The target is pig triokinase/FMN cyclase (TKFC), an enzyme that phosphorylates dihydroxyacetone and glyceraldehyde.

Target sequence: KQMVRVLERVCTTLLGLEDQLNALDRAAGDGDCGTTHSRAARAIQGWLKESPPPASPAQLLSKLSLLLLEKMGGSSGALYGLFLTAAAQPLKAKTDLAAWSAAMDAGLEAMQKYGKAAPGDRTMLDSLWAAGQELQAWKSPGANLLPVLTKALLENAEAAAEATKNMEAGAGRASYISSARLDQPDPGAVAAAAILRAILE

The site spans several helices and their neighbouring loops. It includes hydrophobic residues (L69, L79, L82, Y114), a glycine- and serine-rich stretch (G73 to S76), and charges of both signs (D30, D32, E70, K116, R173).

The binder is a nanobody with this starting sequence: EVQLVESGGGLVQPGGSLTLSCAASGRTFSDYALAWYRQAPGKKRELVAFIYSGGYTVYMDSVKGRFTISRDNAKNSVYLQMNSLRAEDTAVYYCAATEPYLGSGYDYWGQGTLVTVSS

Residues are numbered sequentially along each chain, rather than by an antibody scheme. All structures and effects on binding described here come from computation, not experiment.

## Mutant 1

What happens when the starting nanobody takes R27->F in CDR1 and P100->Y, Y101->P and L102->S in CDR3?

Result: The predicted effect is probably negative. Neither design can be placed reliably on the target, so contacts cannot explain the difference. The start remains the best design so far.

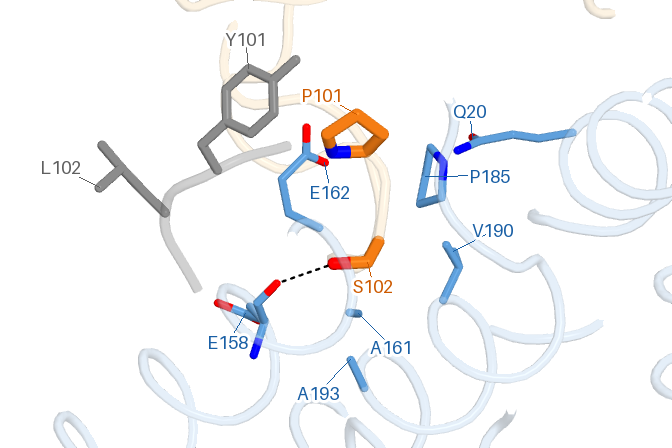
Y101->P and L102->S near target E158, E162 and V190, with the old binder overlaid on the new pose, old side chains gray, new ones orange and target residues blue. Here and below, any dashes link polar atoms that lie close in one sampled model; only those that persist from model to model count as bonds in the text.

## Mutant 2

How does the starting design respond to G54->E in CDR2 with Q111->K in the framework?

Result: The predicted effect is positive. The nanobody now has a credible pose, in which its E54 rests against target Y114 and K116 and forms a salt bridge with that lysine. Binder K111 makes no consistent contact, so E54 is the likelier contributor, though neither is tested alone. Both mutations are carried forward.

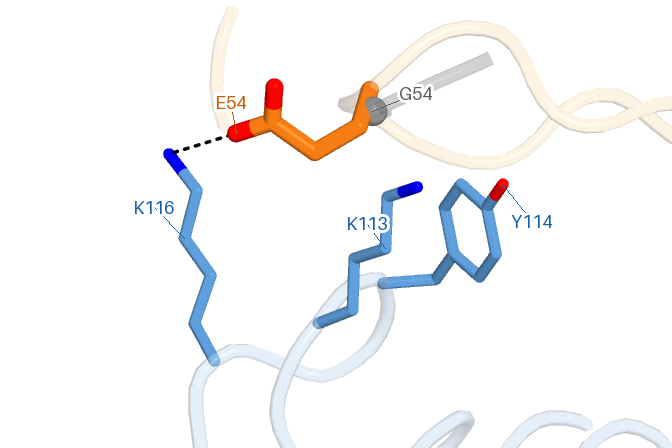
G54->E beside target K113, Y114 and K116.

## Mutant 3

What does Y56->I in CDR2 do to the best design so far?

Result: The predicted effect is neutral. Binder Y56 lies against target L82 and Y114, while the smaller isoleucine reaches only Y114. Contacts elsewhere are both gained and lost, which may balance out. Y56 stays.

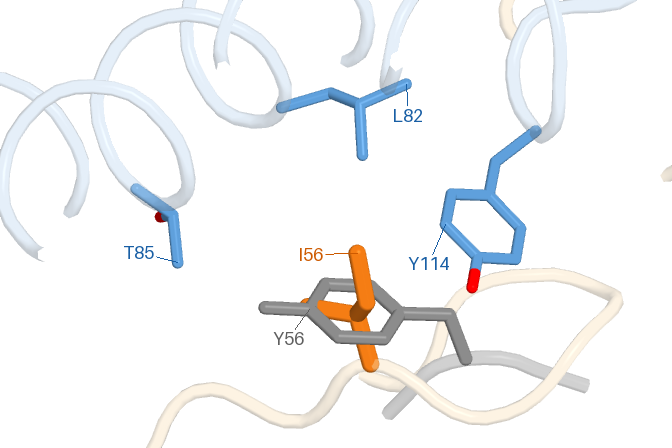
Y56->I with target L82, T85 and Y114.

## Mutant 4

What follows from making Y101->P and L102->S in CDR3?

Result: The predicted effect is strongly positive. At binder position 101, proline gives up tyrosine's hydrogen bonds to the backbone of target K116 and A117, but still touches those residues and L79, and adds T123. At 102, serine loses leucine's contact with target R173 and keeps the backbone hydrogen bond to S75. Nearby, binder P100 gains contact with target L79, and binder S104 with target T36.

Proline may stiffen the loop in a shape that fits, and serine may suit the polar surroundings, but their contributions cannot be separated. Both join the best design so far.

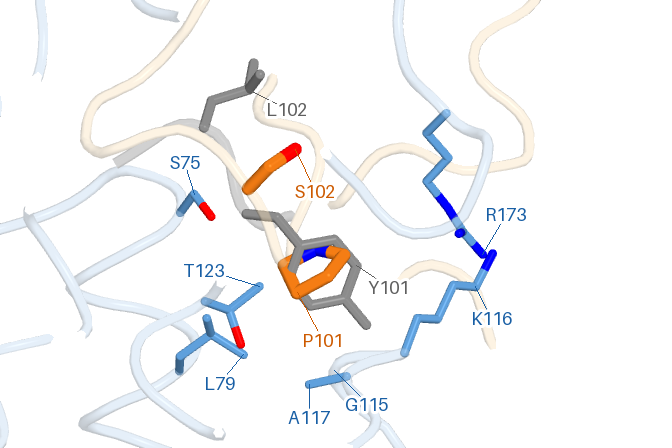
Y101->P and L102->S among target S75, L79, K116, T123 and R173.

## Mutant 5

How do framework K44->Q and CDR3 G105->S fare together?

Result: Their predicted effect is neutral. Binder G105 shares a backbone-to-backbone hydrogen bond with target S75, whereas serine bonds to target D32 instead. Binder Q44 just grazes target K71, where lysine had no lasting contact. Neither mutation is adopted here.

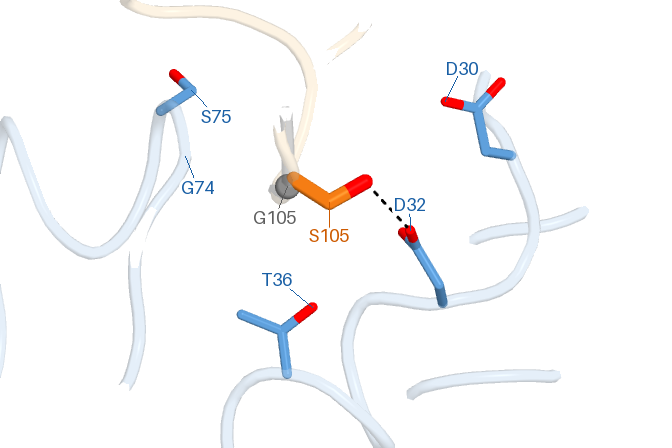
G105->S near target D30, D32, T36 and S75.

## Mutant 6

What does G105->S do by itself?

Result: Alone, it has a negative predicted effect. The serine hydrogen-bonds to target D32 and T36, but glycine's backbone bond to target S75 disappears, and neighbouring binder S104 loses its bonds to D32 and S75. The new bonds seem not to repay the disturbance, and G105 stays.

Comparison with mutant 5 suggests that K44->Q offsets this cost, perhaps by removing a positive charge near target K71.

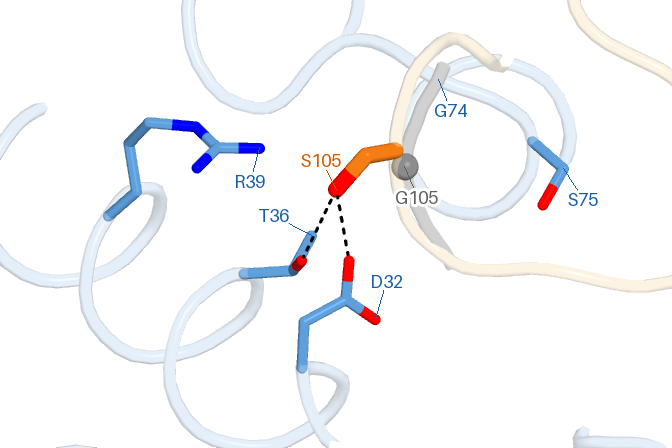
G105->S with target D32, T36, R39 and S75.

## Mutant 7

What if G105->S is paired with another CDR3 mutation, E99->G?

Result: The pair has a strongly negative predicted effect and is dropped. Binder residue 99 only brushes target S75 in either form, but S105 now bonds through its backbone to target R173. The salt bridge from binder D31 to target K116 is lost, as is the contact of binder P100 with target L79. Since this mutant fares worse than G105->S alone, E99->G appears harmful, possibly because glycine loosens the loop.

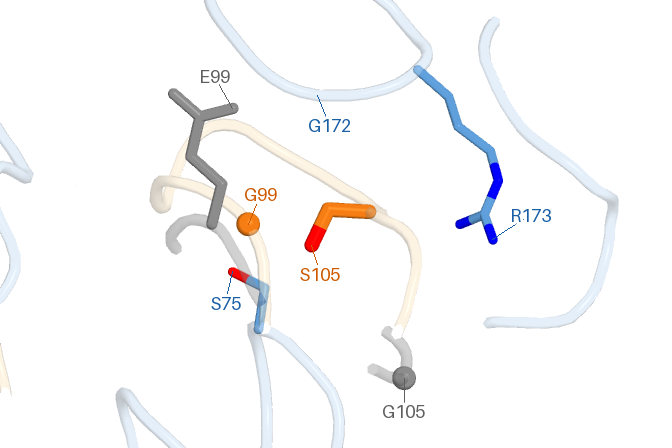
G105->S and E99->G near target S75, G172 and R173, with the old binder overlaid on the new pose.

## Mutant 8

What comes of combining framework E1->Q with P100->Y and G105->S?

Result: The predicted effect is neutral. Binder P100 sits against target S75 and L79. Tyrosine keeps S75, trades L79 for G115 and K116, and hydrogen-bonds to the backbone of target Y114. Binder S105 bonds to target D32, and residue 1 stays out of the interface. The tyrosine's reach may compensate for the serine, but the best design so far is unchanged.

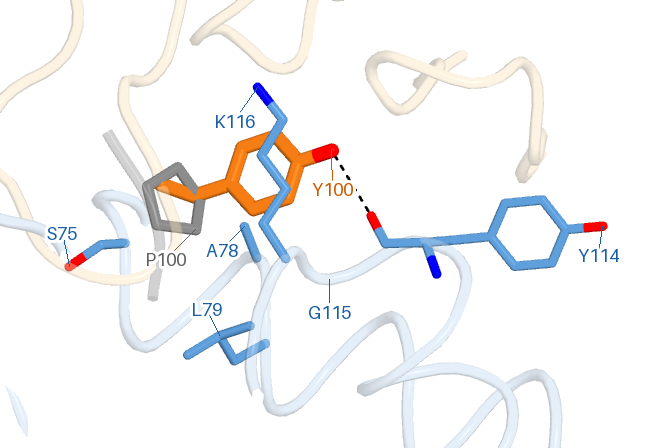
P100->Y among target S75, L79, Y114, G115 and K116.

## Mutant 9

How does P100->Y fare alongside E99->G?

Result: Here the predicted effect is strongly negative. Binder Y100 again bonds to the backbone of target Y114, and residue 99 still only skims target S75. However, binder P101 loses contact with target K116, and binder S104 with target T36. As in mutant 7, glycine at 99 may be unsettling the rest of CDR3. The pair is set aside.

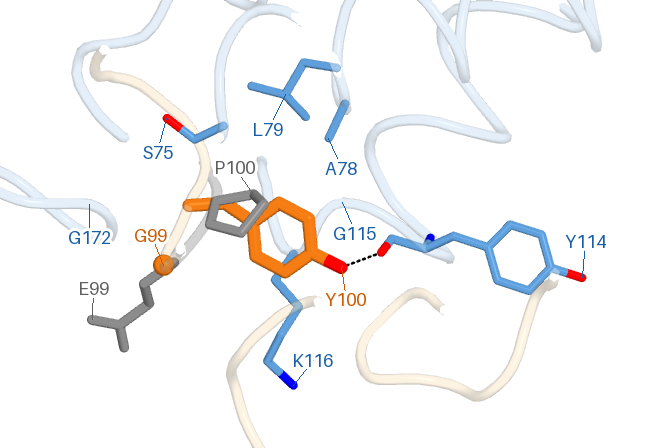
P100->Y and E99->G with target S75, Y114, G115 and G172.

## Mutant 10

What happens when R27->F, K44->Q, P100->Y and G105->S are made together?

Result: The predicted effect is positive. Binder Y100 exchanges proline's contact with target L79 for G115, K116 and a bond to the Y114 backbone. Binder S105 bonds to target D32 in place of S75, while the backbone of binder P101 picks up a bond to S75. Binder D31 swaps its salt bridge with target K116 for a backbone hydrogen bond.

Binder Q44 lightly touches target K71, and residue 27 has no stable contact before or after. Mutants 5 and 8 show similar contacts without a gain, so these do not fully explain the outcome. All four mutations enter the best design so far.

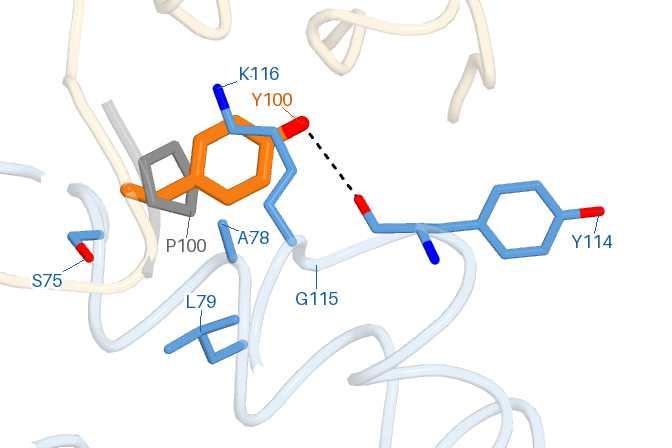
P100->Y beside target S75, L79, Y114, G115 and K116.

## Mutant 11

How does this design respond to framework V92->I with E99->G?

Result: A strongly negative effect is predicted, and neither mutation is kept. Binder residue 92 lies outside the interface in both forms. Binder E99 now rests on target G172, and glycine leaves only a faint touch on S75. Binder Y100 also loses its contact with S75. New salt bridges from binder D31 and E54 to target K116 evidently fail to compensate.

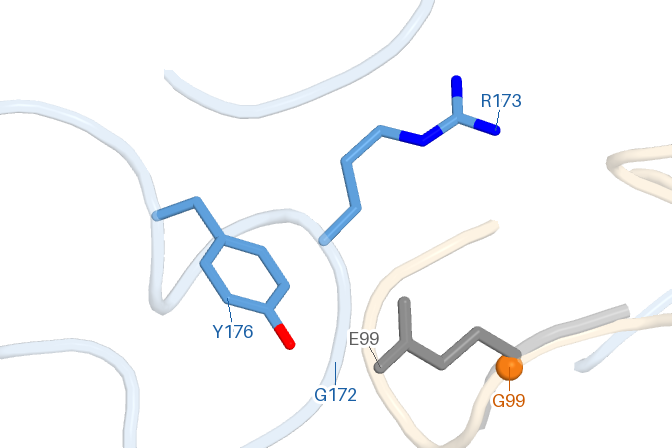
E99->G near target G172, R173 and Y176.

## Mutant 12

What is the effect of V58->I in CDR2?

Result: It is predicted to be neutral. Binder V58 touches target L69, and the longer isoleucine also reaches T85. Either hydrophobic side chain seems to fill the space adequately, so V58 stays.

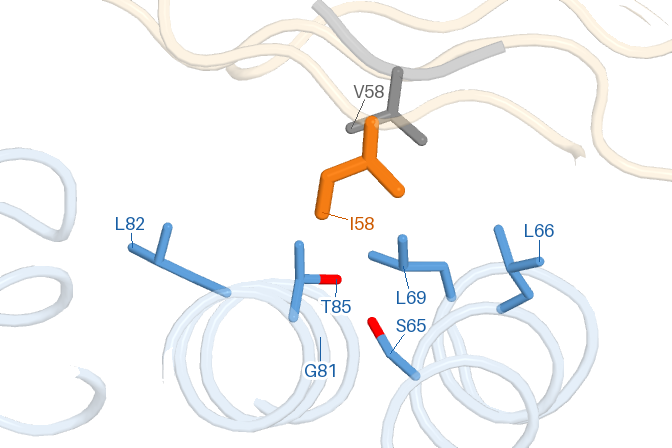
V58->I among target L66, L69, L82 and T85.

## Mutant 13

What if V58->I comes with E99->G and framework L114->P?

Result: The predicted effect is negative, and the mutant is discarded. Binder I58 again adds target T85, and binder residue 114 makes no regular contact either way. Glycine at 99 trades target G172 for a backbone bond to S75, while binder Y100 loses its hold on target S75 and Y114. E99->G is the likeliest cause, although a framework proline could also contribute.

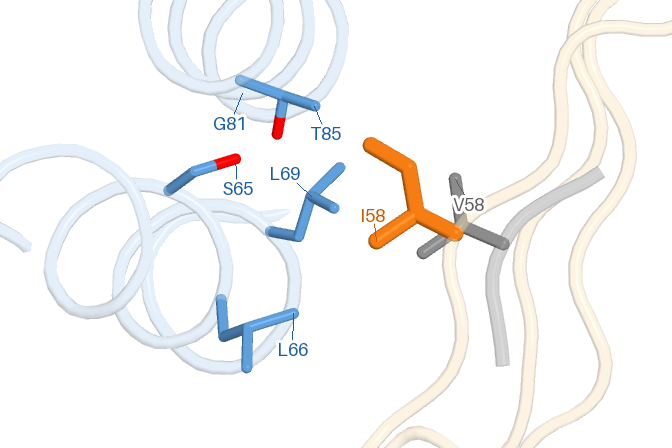
V58->I with target L66, L69 and T85.

## Mutant 14

What does A23->E in the framework do?

Result: The predicted effect is neutral. Neither side chain engages the target, and the few contacts that shift elsewhere bring no apparent net gain. A23 stays.

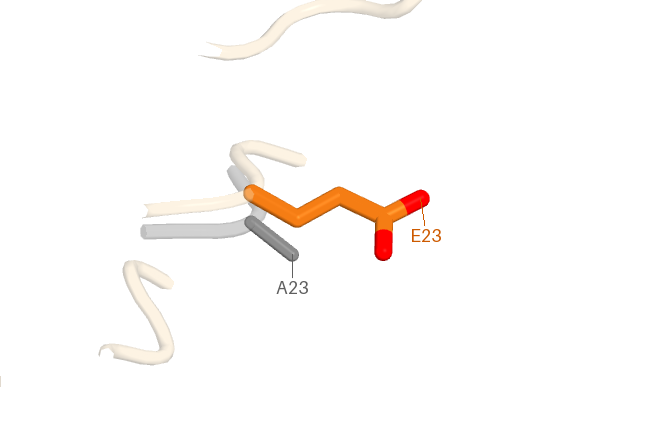
A23->E, with no target residue close enough to draw.

## The final design

Mutant 10 is the best overall, with a strongly positive predicted effect relative to the start. It carries R27->F, K44->Q, G54->E, P100->Y, Y101->P, L102->S, G105->S and Q111->K, and its interface is modelled with confidence.

Final sequence: EVQLVESGGGLVQPGGSLTLSCAASGFTFSDYALAWYRQAPGKQRELVAFIYSEGYTVYMDSVKGRFTISRDNAKNSVYLQMNSLRAEDTAVYYCAATEYPSGSSYDYWGKGTLVTVSS

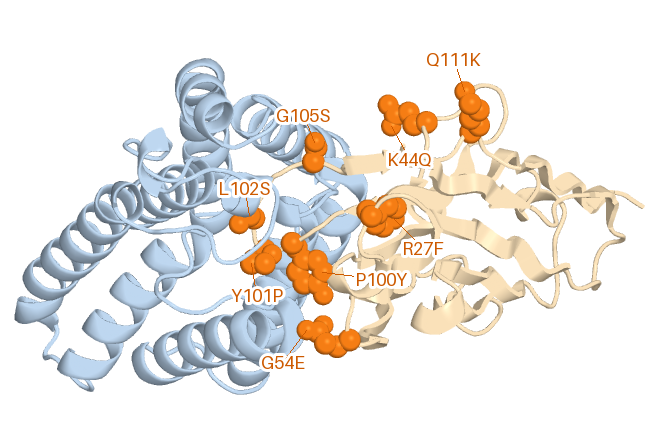
The final complex, with the target pale blue, the binder pale orange and side chains that differ from the start as orange spheres.

## What this target wants

The predictions favor a CDR3 that hydrogen-bonds closely around target S75. Binder P101 fits against target L79, K116, A117 and T123, and small polar residues follow it: S102 bonds to target S75 and A171, and S104 to D32, S75 and S76. Binder Y100, reaching the target Y114 backbone, and S105, bonding to target D32, are favored only in combination with other mutations. Acidic binder D107 pairs with target R173.

Beside this loop, the models favor aromatic and hydrophobic side chains at binder L47, F50, Y52, Y56, V58 and M60, covering target L66, L69, A78, L82 and Y114. Binder Y37 bonds to the backbone of target L69 and E70. Binder E54 arrives with the first credible pose, though its salt bridge is absent from the final interface.

The predictions disfavor glycine at binder position 99 in every combination tried, and G105->S on its own. They also give little reason to chase individual contacts, since an added salt bridge or hydrogen bond can accompany a poorer design when CDR3 loses contacts elsewhere.